Designing an antibody Fv against a Paenibacillaceae DUF2922 domain-containing protein

Target sequence: MKTLEMIFATSDGGTMRITVSNPKIPIDPAQVTAVMDLVVAKQLFATMSGRIIGKKSARVVDQTATPVSIA

Starting Fv, numbered sequentially along each chain: VH: EVQLVESGGGLIQPGGSLRLSCAASGLNLNNEFMHWVRQAPGKGLEWVSVLLSPEFTEYADSVKGRFTISRNNSKNTLYLQMNSLRAEDTAIYYCARQDGQTLDSWGQGTLVTVSS VL: DIQMTQSPSSVSASVGDRVTITCRASQGIYNNLAWYQQKPGKAPQLLIYAVSSLASGVPPRFSGSGSGTDFTLTITSLQPEDFASYYCQQNFGTPKFTFGGGTKVEIK

Modelled complex:
Amino acid sequence: MKTLEMIFATSDGGTMRITVSNPKIPIDPAQVTAVMDLVVAKQLFATMSGRIIGKKSARVVDQTATPVSIA
Amino acid sequence: EVQLVESGGGLIQPGGSLRLSCAASGLNLNNEFMHWVRQAPGKGLEWVSVLLSPEFTEYADSVKGRFTISRNNSKNTLYLQMNSLRAEDTAIYYCARQDGQTLDSWGQGTLVTVSS
Amino acid sequence: DIQMTQSPSSVSASVGDRVTITCRASQGIYNNLAWYQQKPGKAPQLLIYAVSSLASGVPPRFSGSGSGTDFTLTITSLQPEDFASYYCQQNFGTPKFTFGGGTKVEIK
Repeated sequence: MKTLEMIFATSDGGTMRITVSNPKIPIDPAQVTAVMDLVVAKQLFATMSGRIIGKKSARVVDQTATPVSIA
Repeated sequence: EVQLVESGGGLIQPGGSLRLSCAASGLNLNNEFMHWVRQAPGKGLEWVSVLLSPEFTEYADSVKGRFTISRNNSKNTLYLQMNSLRAEDTAIYYCARQDGQTLDSWGQGTLVTVSS
Repeated sequence: DIQMTQSPSSVSASVGDRVTITCRASQGIYNNLAWYQQKPGKAPQLLIYAVSSLASGVPPRFSGSGSGTDFTLTITSLQPEDFASYYCQQNFGTPKFTFGGGTKVEIK
């Protein structure tokens, strides 16, 4: 299962992570940048304290779980 | 002046499909996070979907896998493709624009009735 | 997902009455709380954002308060145009929005 994680800098010196399920693959970096720019410009997500002040990073996280037999 | 106008609602049998449209004016949809919100007759508001971009979307669990949000930038129109419709999908469907952490502009809604 | 529980589901009131509506989140949402007004047959309209900030054109008889998980919308001196349904909303930390179940304010 793949998720897009967008990580923003916040005014209190911390970060905020926003996750999108099942992004279209392959990731278009221009689309990620455009979405993140809109988040900052329009303050589209609330933080615990402070506000989103800029983009920090983005990544695709792909997780798999392999069953382990137990008796 | 921001205006959002939904269309495409109607009466459909269970298992059927409909595509709703939301024509926008006074804003450019490619610069907006756009939402669908529905309201069953006599009931409250239920969030349905958001389009952050053509490649990044989210859905309520109740519609995931059956509904697809999309847009056509040249027509400045948002869409909701609804497949495998069920009686519980009967509602007025609104499109709305996100600004800040709220939905500041709403259309008038289009009625979808799913009934035998 | 964060659940929003709104009460009462309805209230009967007269013009001039003070009306209080509450909204409770299942987890802390800090100040990520909005209120919407919906008049019969109309789309919802934003009333209050960030707990207590009035949207443009909203009269000062509307006020919001609260923090964390417990929030209140108050209408002082109810007017005829205030008979409507009211919904709280949050989207803390997620692209997904969540609405409260609504409160219908009816004329007595």

All structures and binding outcomes here came from computed models, not measurements.

1. Heavy-chain E58R with light-chain Y30S severely compromised predicted affinity. Heavy-chain Glu58 had lain against target Val20 and Ser21, hydrogen bonding to both the backbone and side chain of Ser21, while light-chain Tyr30 had rested on target Met48. The candidate could not be placed reliably. Arginine is a hydrogen-bond donor, so it probably could not stand in for the accepting carboxylate.

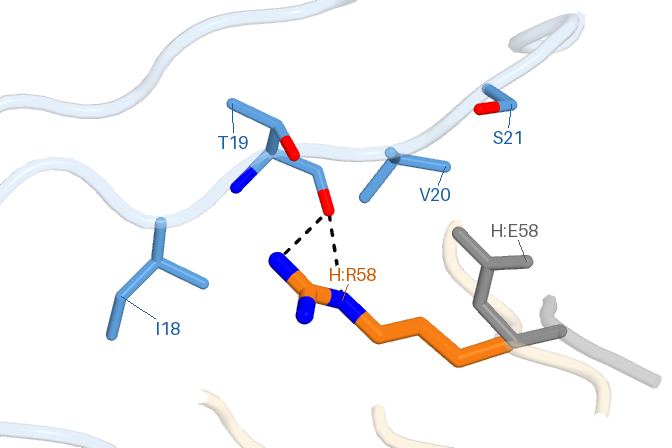
Heavy-chain E58R near target Val20 and Ser21, with the old side chain gray, the new one orange and target residues blue. The close-ups each come from a single predicted structure, whose polar contacts are dashed; the discussion ignores those that don't recur across predictions.

2. When introduced together, heavy-chain E32Y and light-chain N32D improved predicted binding. Heavy-chain Tyr32 traded a salt bridge with target Lys42 for packing against it, and heavy-chain Asn31 lost its hydrogen bond to that lysine. Light-chain Asp32 kept the contact with target Ala46. An aromatic ring can suit lysine's long hydrocarbon stem, but either replacement could have supplied the gain. This candidate became the current lead.

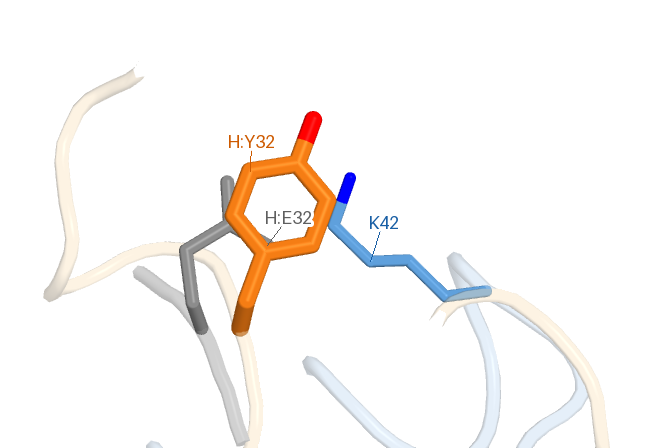
Heavy-chain E32Y beside target Lys42.

3. The heavy-chain S53G, light-chain P95N candidate was predicted to perform far worse than the current lead. Heavy-chain Ser53 had hydrogen bonded to target Gln31, and light-chain Pro95 had leaned on target Ile18. No dependable complex emerged. Losing a hydroxyl and a nonpolar ring, while making both loops more flexible, may explain why.

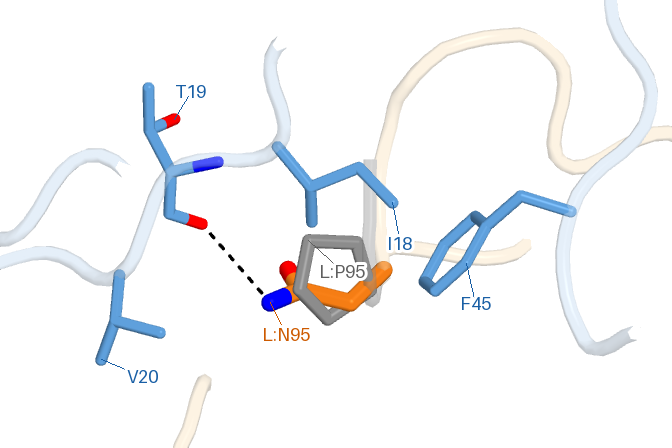
Light-chain P95N near target Ile18 and Phe45.

4. With heavy-chain L52V and E55K, predicted binding was greatly diminished. In CDR-H2, Leu52 had touched target Val35, and Glu55 had formed a salt bridge with target Lys24. The new binding mode was uncertain. Valine may have fallen short of Val35, and lysine may have repelled Lys24 despite the nearby target Asp28.

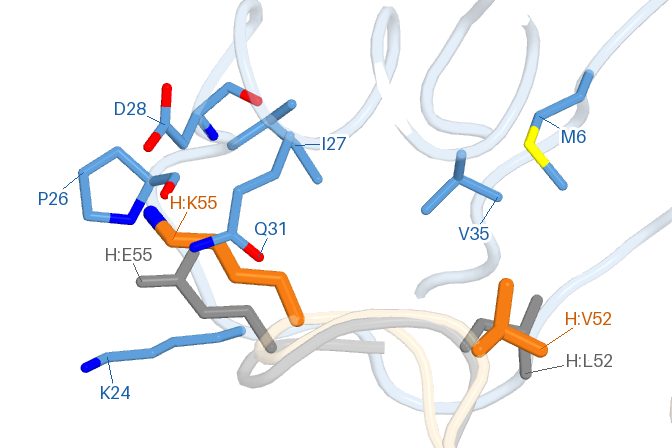
Heavy-chain E55K and L52V, laid onto the earlier design's pose, near target Lys24, Asp28 and Val35.

5. Heavy-chain Y32R and F56Y sharply compromised predicted affinity, leaving no trustworthy model of the complex. Heavy-chain Phe56 had nestled among target Leu4, Pro23, Ile27, Gln31, Val32 and Val35, a mostly nonpolar pocket where an added hydroxyl could be costly. Arginine also risked repelling target Lys42, which the tyrosine had contacted.

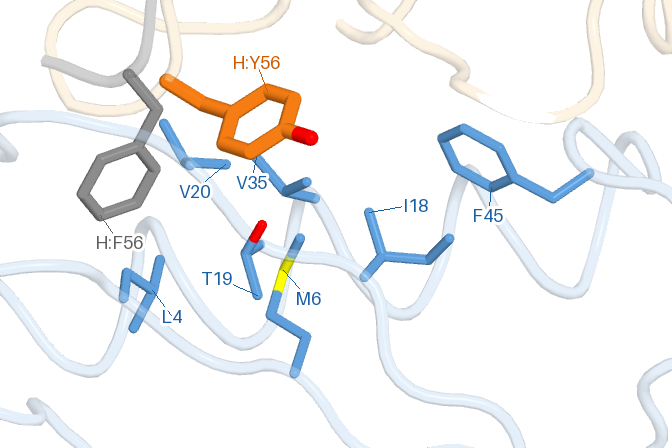
Heavy-chain F56Y, laid onto the earlier design's pose, near target Leu4, Val20 and Val35.

6. In this binder, heavy-chain E55P and light-chain Y30L impaired predicted binding. Proline still touched target Lys24 and Gln31 but lacked glutamate's salt bridge and backbone hydrogen bond. Nearby, heavy-chain Ser53 lost its bond to Gln31 and Phe56 its contact with target Ile27, suggesting that proline disturbed the loop. Light-chain Leu30 reached target Thr47 as well as Met48, and light-chain Asn91 gained a bond to the target Leu44 backbone, evidently without compensating.

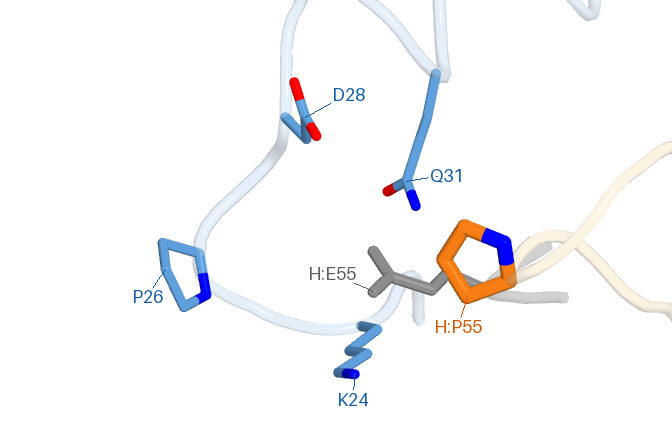
Heavy-chain E55P near target Lys24 and Gln31.

7. Against the target, the heavy-chain P54F, E58T candidate fared far worse than the current lead in the predictions. Phe54, like the proline before it, only grazed target Gln31. Thr58 lost both hydrogen bonds to target Ser21 and merely brushed Val20, presumably because it was too short.

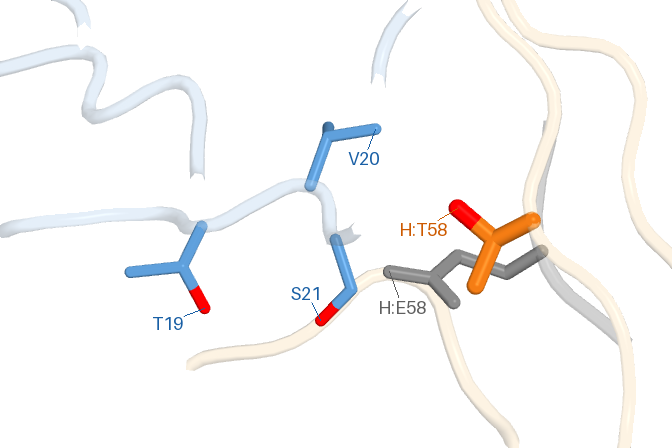
Heavy-chain E58T near target Val20 and Ser21.

8. With heavy-chain E58Q and Q101M, modelled binding fell steeply. Gln58 kept both hydrogen bonds to target Ser21 but lost the charge and some packing. In CDR-H3, Met101 stayed against target Phe45 and Ala46 but could not reproduce glutamine's bond to the target Gln43 backbone. Light-chain contacts also shifted, so the cause remained unresolved.

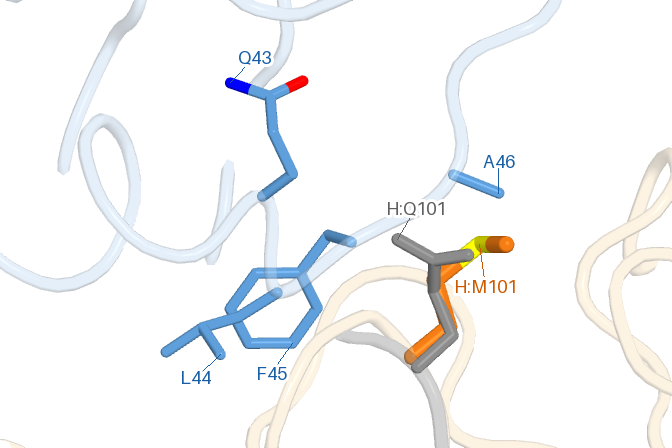
Heavy-chain Q101M near target Gln43, Phe45 and Ala46.

9. Heavy-chain F33W and S53A greatly compromised predicted affinity. In CDR-H1, Phe33 had fitted against target Val35, Leu38, Val39, Leu44 and Phe45. Tryptophan kept all but Leu38, yet heavy-chain Gln98 lost its bond to the Leu44 backbone, perhaps because the larger ring shifted the fit. Alanine also removed the hydroxyl that had bonded to target Gln31.

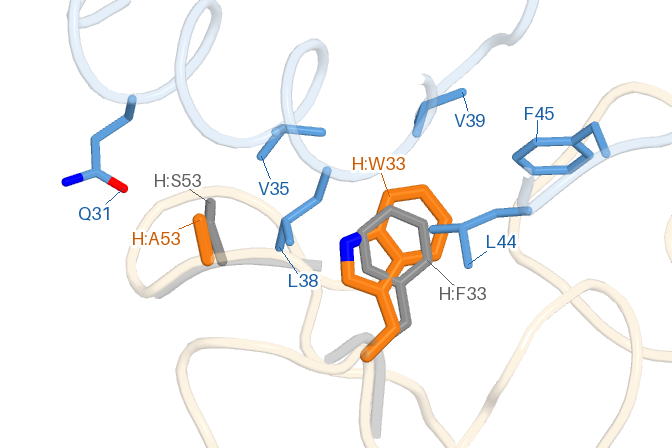
Heavy-chain F33W and S53A near target Gln31, Val35, Leu38 and Leu44.

10. When introduced together, heavy-chain F33L and light-chain F92Y badly impaired predicted binding. Of the hydrophobic patch that phenylalanine had covered, leucine reached only target Leu44. Light-chain Tyr92 kept target Met16 but lost Ala46 and Thr47. Both sites thus gave up packing, suggesting that shape mattered as well as hydrophobicity.

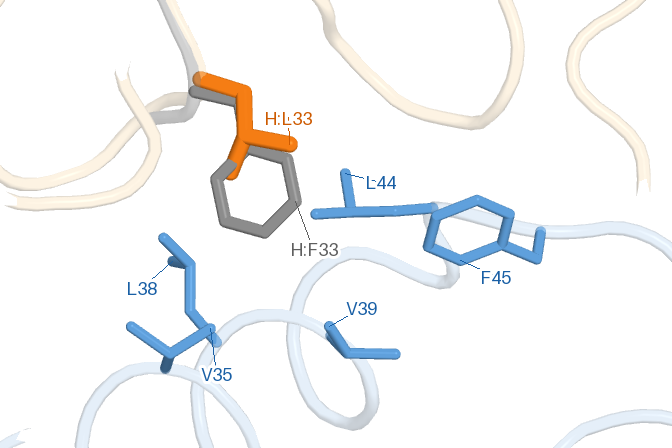
Heavy-chain F33L near target Val35, Leu38, Val39, Leu44 and Phe45.

11. The heavy-chain F33H, F56K candidate was predicted to perform much worse than the current lead, and its placement was unreliable. Both phenylalanines had occupied nonpolar sites flanking target Val35. Burying a polar histidine and a charged lysine there would probably cost hydration with little in return.

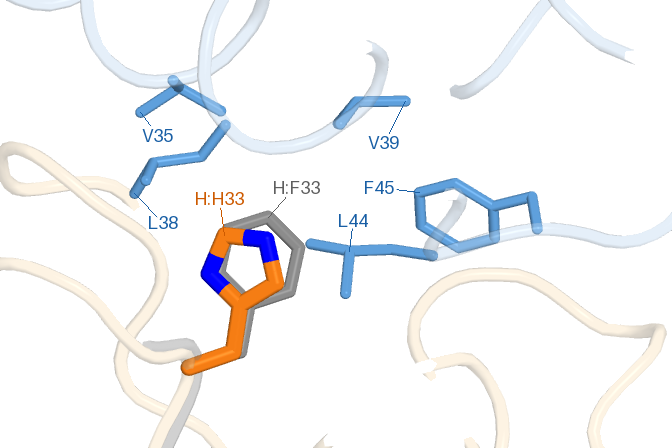
Heavy-chain F33H, laid onto the earlier design's pose, near target Val35, Leu44 and Phe45.

12. With heavy-chain E55S and light-chain Y30S, predicted binding was enhanced. Heavy-chain Ser55 gave up the salt bridge to target Lys24 but formed a backbone-to-backbone bond with it, added a side-chain bond to target Gln31, and removed a negative charge near target Asp28. Light-chain Ser30 still touched target Met48 and now bonded to the backbones of Thr47 and Met48. Light-chain Asn91 gained a bond to the target Leu44 backbone, although heavy-chain Gly100 lost one to target Lys42. Small hydroxyl side chains seemed to suit both sites, but their shares could not be separated. This candidate became the current lead, and its tolerance of Y30S pointed to E58R as the likelier problem in candidate 1.

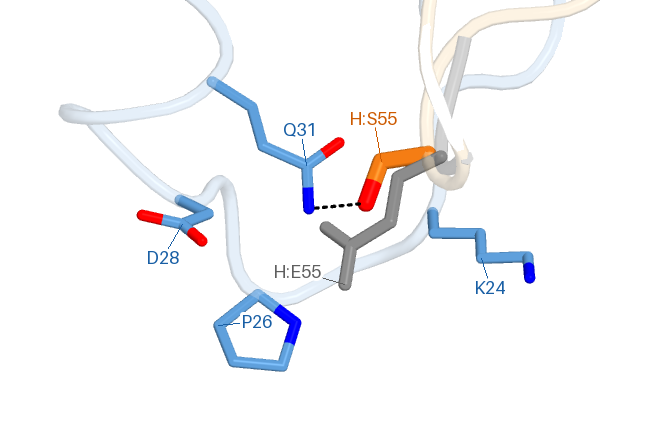
Heavy-chain E55S near target Lys24, Asp28 and Gln31.

13. Heavy-chain L52Y and F56W severely compromised predicted affinity, and no credible complex was obtained. Leu52 and Phe56 had both contacted target Val35, so enlarging them together may have overcrowded that surface.

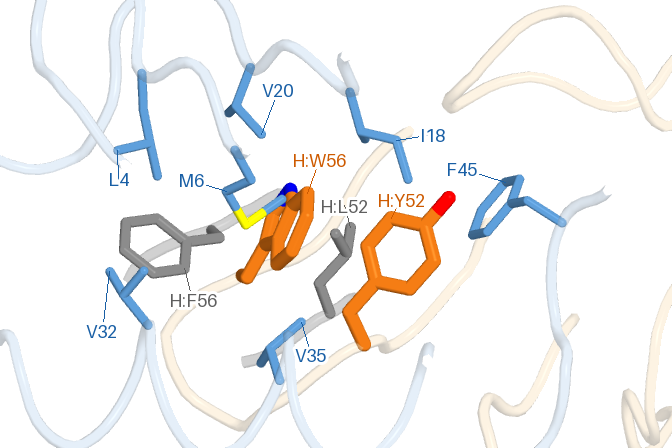
Heavy-chain F56W and L52Y near target Leu4, Val32 and Val35.

14. Introduced into the current lead, heavy-chain E58T and light-chain N91F greatly impaired predicted binding. Threonine again lost the bonds to target Ser21. Light-chain Phe91 gave up asparagine's bond to the target Leu44 backbone and only skimmed Phe45. Light-chain Phe97 gained contact with Phe45, but light-chain Pro95 left target Ile18. The added nonpolar surface apparently could not offset the lost hydrogen bonds.

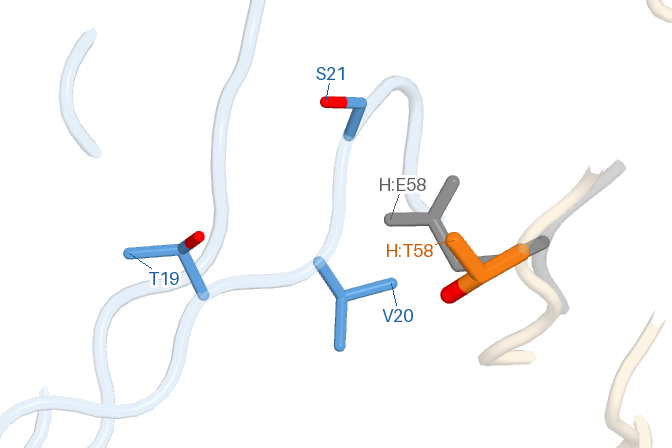
Heavy-chain E58T beside target Thr19, Val20 and Ser21.

15. The heavy-chain N31G, F56P candidate performed far worse than the current lead in the predictions and yielded no reliable binding mode. Asn31 had only brushed target Leu38 and Lys42, whereas Phe56 had filled the pocket by target Leu4 and Val32. Losing that ring seemed the likelier cause, though neither replacement was tested alone.

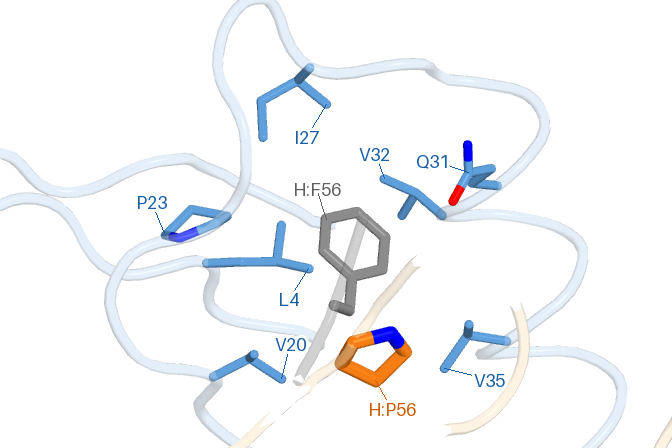
Heavy-chain F56P, laid onto the earlier design's pose, near target Leu4, Pro23, Val32 and Val35.

Candidate 12 was the best overall, carrying heavy-chain E32Y and E55S with light-chain Y30S and N32D. Its interface was confidently modelled, and its predicted binding was far better than that of the starting design.

Final sequence: VH: EVQLVESGGGLIQPGGSLRLSCAASGLNLNNYFMHWVRQAPGKGLEWVSVLLSPSFTEYADSVKGRFTISRNNSKNTLYLQMNSLRAEDTAIYYCARQDGQTLDSWGQGTLVTVSS VL: DIQMTQSPSSVSASVGDRVTITCRASQGISNDLAWYQQKPGKAPQLLIYAVSSLASGVPPRFSGSGSGTDFTLTITSLQPEDFASYYCQQNFGTPKFTFGGGTKVEIK

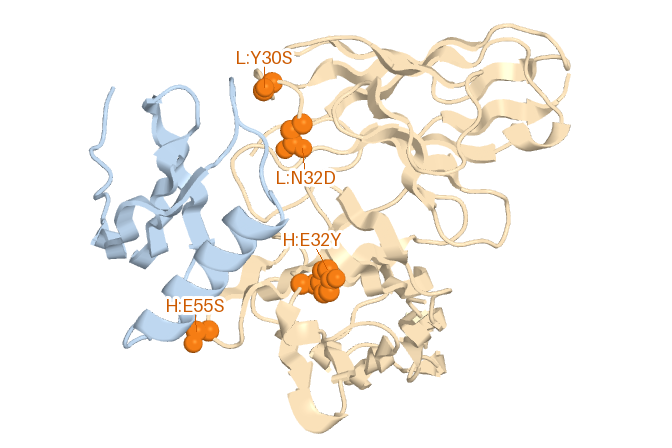
The final complex, with the target pale blue, the binder pale orange and side chains that differ from the start as orange spheres.

For this target, the predictions favored two heavy-chain phenylalanines as anchors: Phe33 on the patch from target Val35 to Phe45, and Phe56 in the pocket by target Leu4 and Val32, with Leu52 alongside. They also favored nonpolar light-chain contacts from Phe92 to target Ala46 through Met48, and from Pro95 to target Ile18 and Phe45.

Around this core, they favored well-placed hydrogen bonds: heavy-chain Glu58 to target Ser21, heavy-chain Ser53 and Ser55 to target Gln31, and heavy-chain Gln98 and Gln101 with light-chain Ser30 and Asn91 to the backbone of the target's Gln43 to Met48 loop. Heavy-chain Tyr32 against target Lys42 and light-chain Asp32 against target Ala46 were favored as a pair, and neither lysine salt bridge appeared essential.

Every replacement was tested with another, so individual assignments remained inferences. With that caution, the predictions argued against resizing either anchor or making it polar, shortening or neutralizing heavy-chain Glu58, putting positive charge near target Lys24 or Lys42, and trading hydrogen bonds to the target backbone for hydrophobic bulk.